Scientist: The target is an Arm DNA-binding domain-containing protein from Enterobacterales: MTQYRQQNNKNDGITQRNTDVLTDKKLKSLKPEGKLYKLSDRDGLYVAVSKTGVISFRYDYRFNRCRDTITFGRYSDDGITLAEARNLLLEAKKLLNSGVSPASS

The starting nanobody, numbered sequentially, is: QVQLQESGGGLVQAGGSLRLSCAASGITSDNYNMAWYRQTPGKQRERIAIIMQLGLTYYVDSVKGRFTISRDDAKNTMYLQMNSLIPEDTAVYYCNLRVFGDDDEDDFWGRGTQVTVSS

Here is the predicted structure of the unmutated complex.
């Protein structure tokens, strides 16, 4: 994760480097790479790009010392938007903070 | 082999309720979502409700507040409680399970169950 520096230096013109967050333009440019690969958004949200090019929004979390992954949906015409994925992440974090976990099958 | 079987469809008068069930077997992954879709003749199948891990749910506006998706983990069964039914809810309802693997995704579908809402 690339770190932002929050310095303000008067008159020196130094440009702060952005952390890589996802955009629709970036997501539309992603190509399959022969193996699943992952790209981070913010707040722990990421996308996984499958071998066939399917893009899914995911979040890895810990609950009761167990590590798990939630998939919010696909970035596709019949899927969800980047904005919707970010909203679902916020809801997931609310549930985790309240001590709720999905019932396992 | 993931297998899905819907039940609970039928004929109901407007204003009534139905509860659809989807019994799932053969699931070997813990990274999946389950959803209900419906299809009317001449239209494409639409996703109307989805349930994710953490108990997260999502509904299309046309059913929000009237339909409730839920799961019973002990029975590997997903439900759709449909209240305040209107004739526009008449459709074939399909259960969907989407598995997210390391390298690919797989969709699994039930055969569908007919819901008919009479005025």
């Amino acid at each position: 994760m690339t770190q932002y520096r929050q310095q303000n230096n008067k008159n020196d013109g130094i440009t702060q480097r952005n952390t890589d967050v996802l955009t629709d333009k970036k997501l539309k440019s992603l190509k399959p790479e022969g193996k699943l690969y992952k790209l981070s958004d913010r707040d722990g949200l990421y996308v996984a790009v499958s071998k066939t090019g399917v893009i899914s929004f995911r979040y890895d979390y810990r609950f009761n010392r167990c590590r798990d992954t939630i998939t919010f949906g696909r970035y596709s015409d019949d899927g969800i938007t980047l904005a919707e994925a970010r909203n679902l992440l916020l809801e997931a974090k609310k549930l985790l903070n309240s001590g709720v976990s999905p019932a396992s099958s | 082999q993931v297998q899905l079987q819907e039940s609970g469809g039928g004929l109901v008068q407007a204003g009534g309720s139905l509860r659809l069930s989807c019994a799932a077997s053969g699931i070997t992954s813990d990274n999946y979502n389950m959803a209900w879709y419906r299809q009317t003749p001449g239209k494409q199948r639409e996703r109307i409700a989805i349930i994710m891990q953490l108990g997260l749910t999502y509904y299309v506006d046309s059913v929000k507040g009237r339909f409730t998706i839920s799961r019973d983990d002990a029975k590997n069964t997903m439900y759709l409680q449909m209240n305040s039914l209107i004739p526009e809810d008449t459709a074939v309802y399909y259960c969907n399970l989407r598995v997210f693997g390391d390298d690919d995704e797989d969709d699994f579908w039930g055969r569908g169950t007919q819901v008919t809402v009479s005025s």

Colleague: All structures and effects on binding here are computed predictions, plausible but unmeasured.

Scientist: Does Y58R in CDR2 reduce the binder's affinity?

Colleague: No, it greatly raises predicted affinity. Tyrosine only grazes target E84, whereas arginine lies against target L88 and forms a salt bridge with E91. A long, positively tipped side chain seems to suit this helix, although binder Q53 loses a hydrogen bond. This variant becomes the reference, the design to build on and compare against.

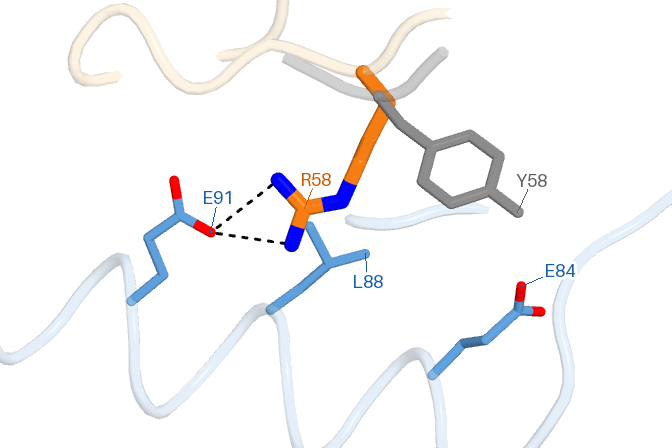
Y58R beside target E84, L88 and E91, with the old side chain gray, the new orange and target residues blue. Only one of the repeated predictions is pictured each time, with dashes for its possible hydrogen bonds; the text goes by what most predictions agree on, which may be fewer bonds.

Scientist: Do L54V, L56R, R58F and D104N together strengthen binding?

Colleague: No, predicted binding gets much weaker, with no reliable pose. Binder R58 can no longer pair with target E91, and a charge replaces binder L56 beside target I70, F72 and L88. Either could hurt, but neither is isolated.

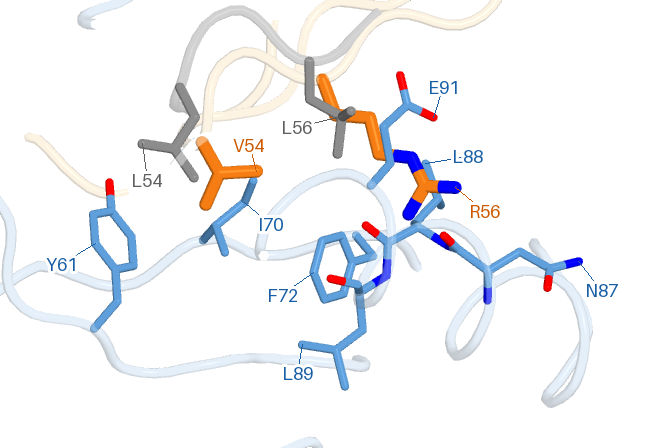
L54V and L56R overlaid on the reference pose, near target Y61, I70, F72 and L88.

Scientist: Briefly: M52I and binding?

Colleague: It impairs predicted binding. This CDR2 residue keeps target F72 but trades I70 for L88, while binder L54 and L56 lose contact with target Y61 and I70, respectively. Flexible methionine may fit better than branched isoleucine, despite polar contacts gained elsewhere.

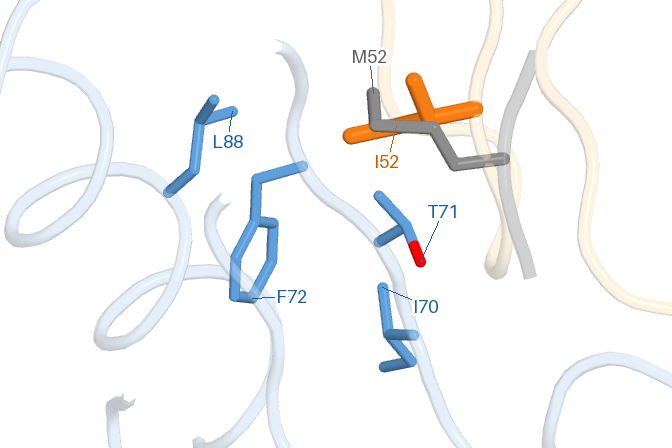
M52I with target I70, F72 and L88.

Scientist: Do N31R, M52N, Q53E and R58E reduce affinity?

Colleague: Yes, sharply in the prediction, which cannot place the binder with confidence. Glutamate at 58 would face the like-charged target E91, and asparagine at 52 would meet hydrophobic target I70 and F72. Individual blame remains uncertain.

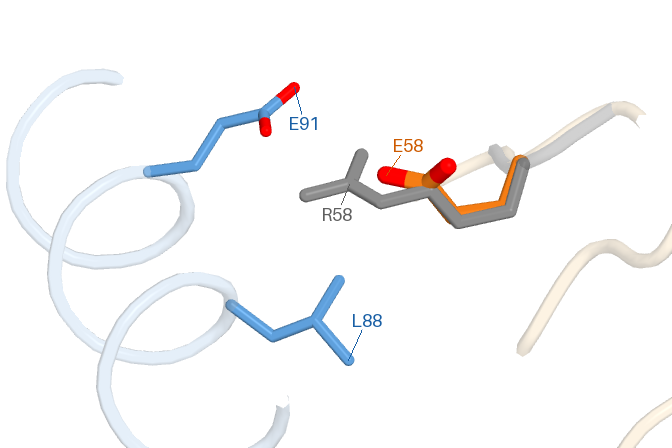
R58E overlaid on the reference pose, beside target L88 and E91.

Scientist: Do M52A, Q53S, G101Y and D107K strengthen binding?

Colleague: No, modelled binding is far weaker, and no dependable pose emerges. Shortening binder M52 and Q53 may strip packing from target I70, though the CDR3 substitutions could also contribute.

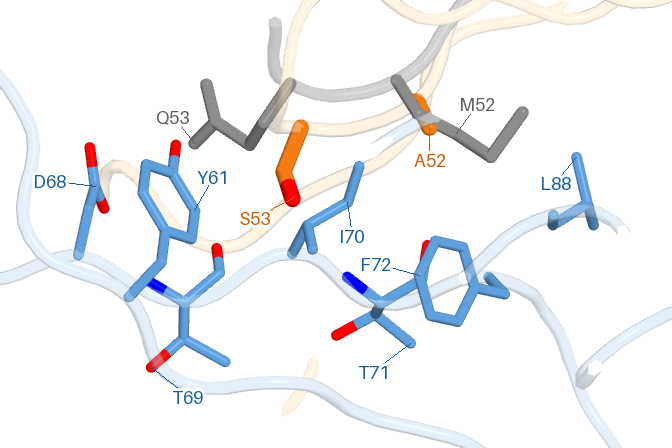
Q53S and M52A overlaid on the reference pose, near target I70 and F72.

Scientist: Briefly: L56F and binding?

Colleague: It severely impairs predicted binding. Leucine nestles among target I70, F72, L88 and E91. A rigid ring may fit poorly there, but the variant's pose is too uncertain to tell.

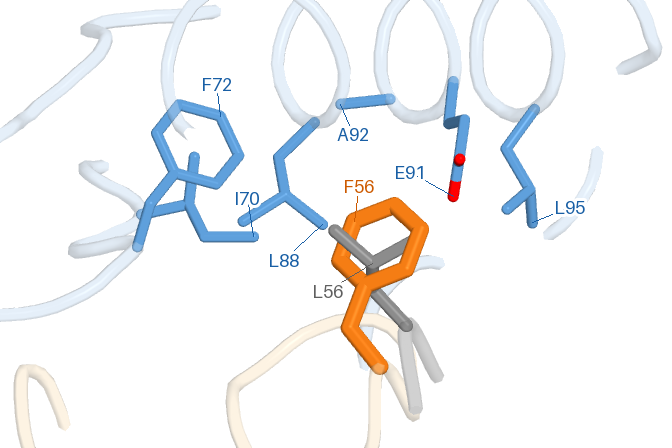
L56F with target I70, F72, L88 and E91.

Scientist: Does F100Y in CDR3 reduce affinity?

Colleague: No, predicted affinity stays about level. Both rings rest on target S56 and T71, so the hydroxyl seems to add little. The reference keeps phenylalanine.

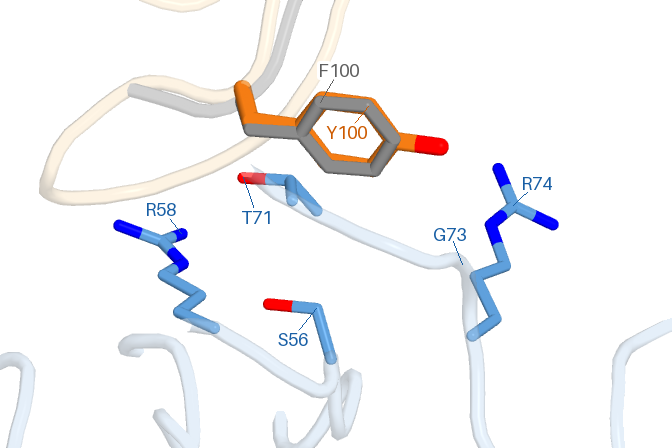
F100Y with target S56 and T71.

Scientist: Does L56M strengthen binding?

Colleague: No, computed binding gets much weaker. Methionine exchanges target I70 and L88 for A92 and L95, and binder M52 and L54 lose some packing. Leucine's shape may help seat its CDR2 neighbors.

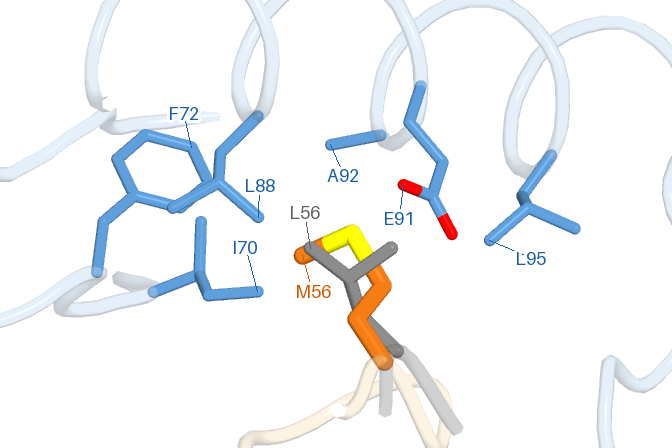
L56M with target I70, L88, A92 and L95.

Scientist: Briefly: Q53K and binding?

Colleague: It improves predicted binding. Lysine retains glutamine's contact with target I70, adds a salt bridge to D68 and hydrogen bonds to the T69 backbone. Matching that strand's acidic residue apparently outweighs losses elsewhere, including a backbone hydrogen bond between binder D103 and target K51. Q53K joins the reference.

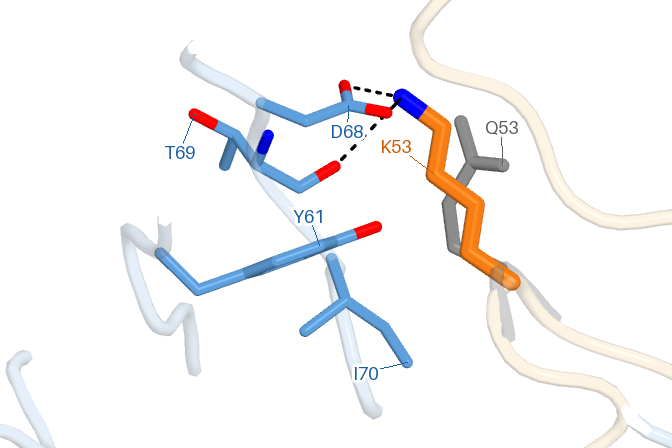
Q53K with target D68, T69 and I70.

Scientist: Does R98K in CDR3 reduce affinity?

Colleague: No, expected affinity hardly changes. Lysine leans on target R74 but, like arginine, puts a positive charge near it. Binder E105 gains a salt bridge to target R58 without evident benefit. The reference keeps R98.

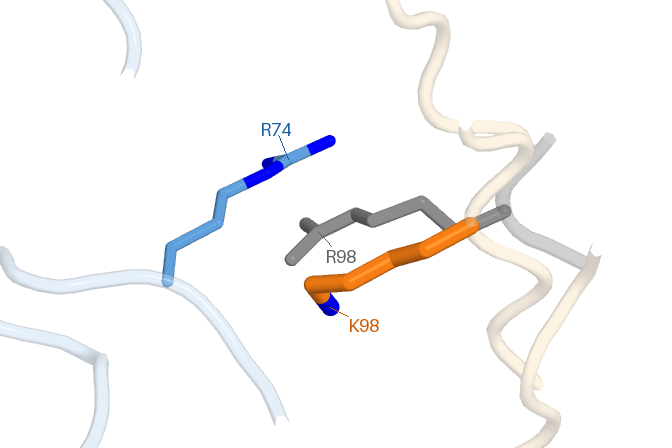
R98K beside target R74.

Scientist: Does L56W strengthen binding?

Colleague: No, predicted binding gets far weaker. Tryptophan keeps leucine's partners and adds target L95, but binder R58 and D103 lose their salt bridges to target E91 and K51. Its bulk may disturb the surrounding fit.

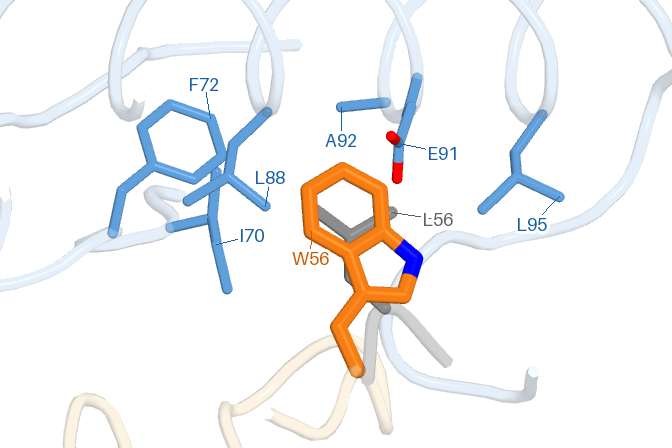
L56W with target F72, L88, E91 and L95.

Scientist: Briefly: D30S, N33D, L56P and D104E together?

Colleague: They badly impair modelled binding, leaving the pose unresolved. Proline could distort CDR2, and N33D alters a hydrogen-bonding partner of the target T71 backbone, but these effects cannot be separated.

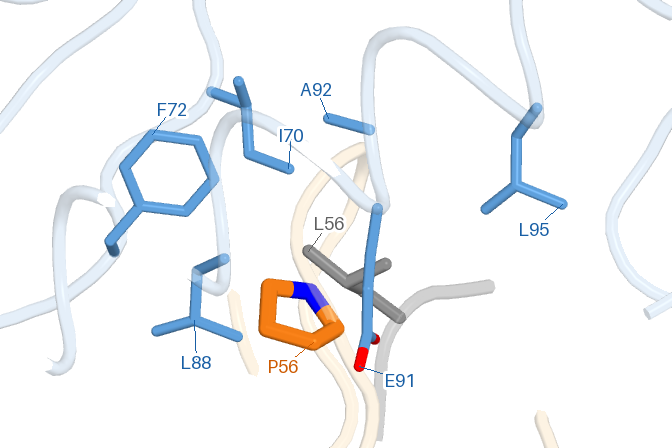
L56P overlaid on the reference pose, near target F72, L88, E91 and A92.

Scientist: Does G55R in CDR2 reduce affinity?

Colleague: No, it leaves predicted affinity about as is. Glycine has no consistent partner, and arginine merely brushes target L95 and the stretch around P102. The reference is unchanged.

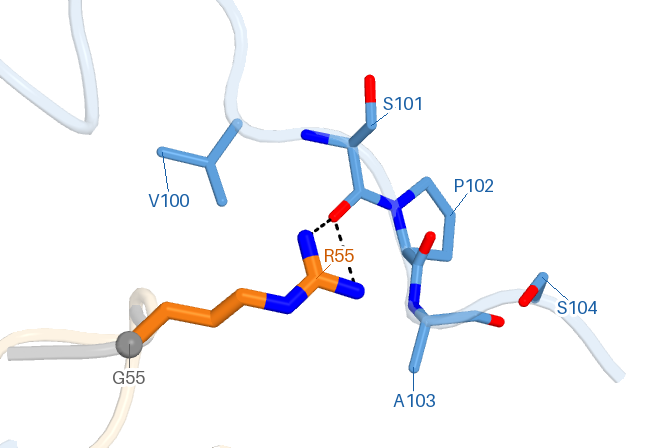
G55R near target V100, S101, P102 and S104.

Scientist: Does L56F strengthen binding now that binder K53 is present?

Colleague: No, predicted binding gets weaker. The ring reaches target L95, but binder R58 loses both target L88 and its salt bridge with E91. As with tryptophan, extra bulk seems to cost a neighbor its hold.

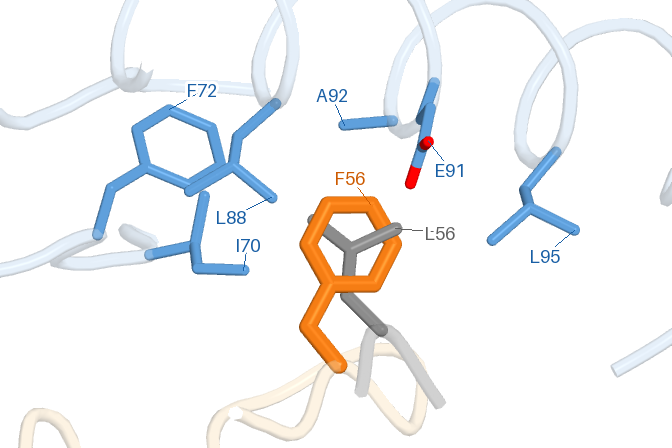
L56F with target L88, E91, A92 and L95.

Scientist: Briefly: G55F and binding?

Colleague: Essentially no predicted effect. The ring meets target P102, and binder L56 regains target I70, but added contact here appears to matter little. Glycine stays.

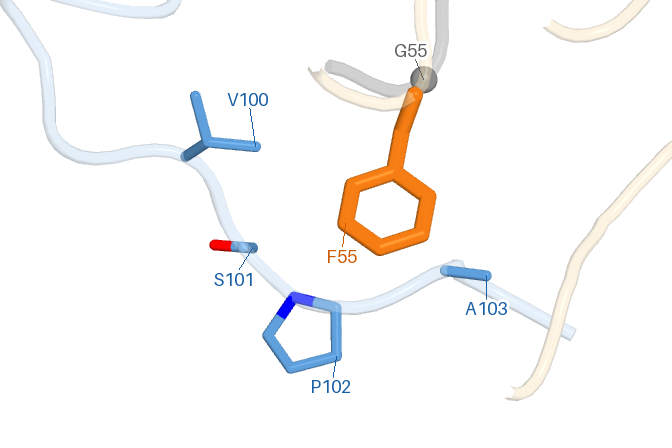
G55F near target V100, S101, P102 and A103.

Scientist: Does N31G in CDR1 reduce affinity?

Colleague: Yes, predicted affinity falls steeply. The hydrogen bond to target T71 disappears and the binder shifts. Its N33 loses the T71 backbone, and its M52 leaves target I70 and F72 for I80. Asparagine probably keeps the binder aligned on this strand.

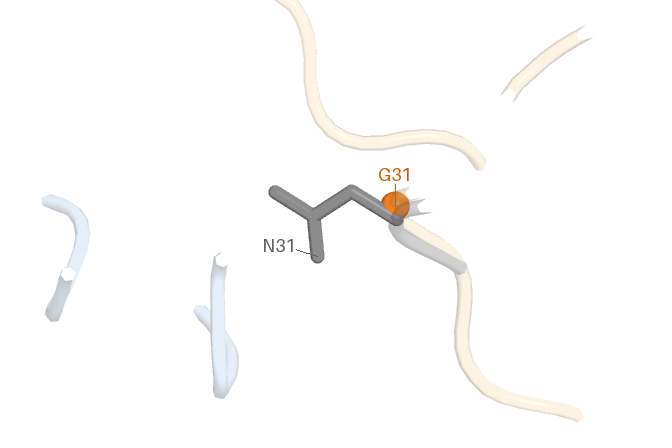
N31G, with the earlier binder overlaid on the variant's pose.

Scientist: Do D30N, L56I, F100Y and D104G strengthen binding?

Colleague: Yes, they strengthen predicted binding, and all enter the reference. D30N removes a negative charge near target D68, plausibly easing repulsion. Isoleucine at 56 keeps target E91 and A92, giving up F72 and L88 for L95. Tyrosine at 100 touches target S56 as well as T71. D104G gives up a hydrogen bond to target T52, while binder D103 gains one through the backbone. No substitution can take sole credit, and F100Y alone is about neutral in an earlier reference.

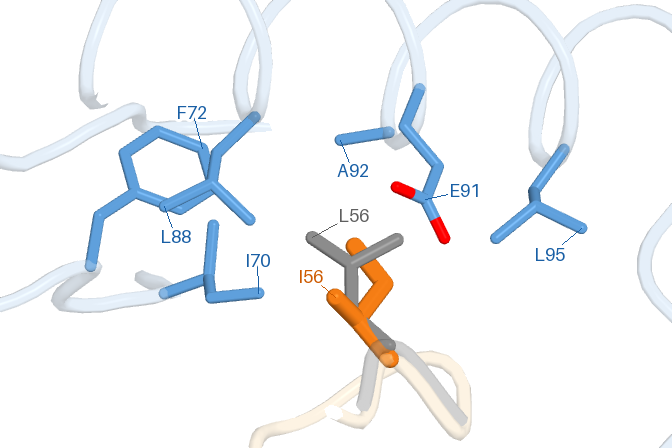
L56I with target F72, L88, E91, A92 and L95.

Scientist: Briefly: R58Y and binding?

Colleague: It impairs predicted binding. The restored tyrosine finds no stable partner, forfeiting target L88 and the salt bridge to E91. That supports arginine's role, and the reference keeps it.

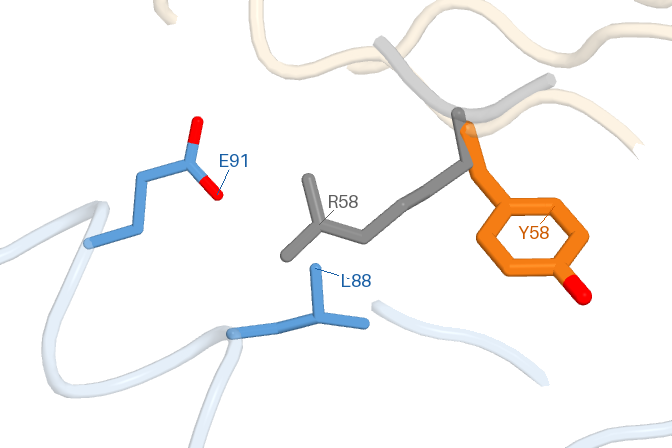
R58Y beside target L88 and E91.

Scientist: Which design comes out best overall?

Colleague: The one carrying D30N, Q53K, L56I, Y58R, F100Y and D104G. It has a confidently modelled interface and is predicted to bind far better than the start: QVQLQESGGGLVQAGGSLRLSCAASGITSNNYNMAWYRQTPGKQRERIAIIMKLGITRYVDSVKGRFTISRDDAKNTMYLQMNSLIPEDTAVYYCNLRVYGDDGEDDFWGRGTQVTVSS

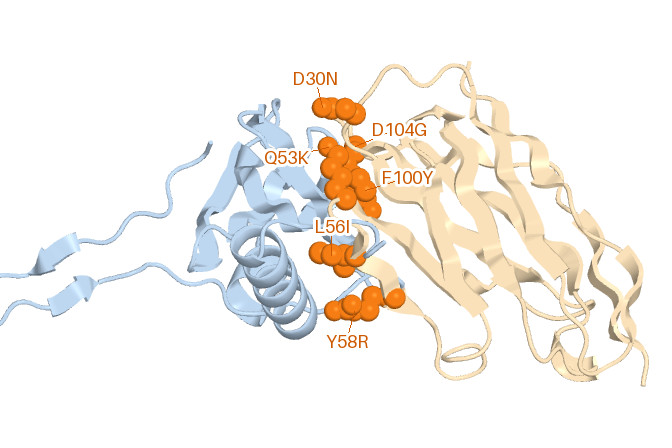
The whole final complex, with the target pale blue, the binder pale orange and side chains differing from the start as orange spheres.

Scientist: What does this target want from a binder?

Colleague: The predictions favor a hydrophobic CDR2 patch accompanied by long, positive side chains, with binder K53 pairing with target D68 and binder R58 with target E91. Within the patch, they favor methionine at 52 against target I70 and F72, and a compact, branched leucine or isoleucine at 56. Binder L54 covers target Y61, A92 and L96, though it is never varied alone.

In CDR1, they favor keeping N31, which hydrogen bonds to target T71 alongside binder N33. CDR3 accepts phenylalanine or tyrosine at 100, and its acidic D103 and E105 pair with target K51 and R74.

The predictions argue against aromatics or methionine at binder position 56, isoleucine at 52, glycine at 31 and giving up arginine at 58. Enlarging position 55 offers no clear gain.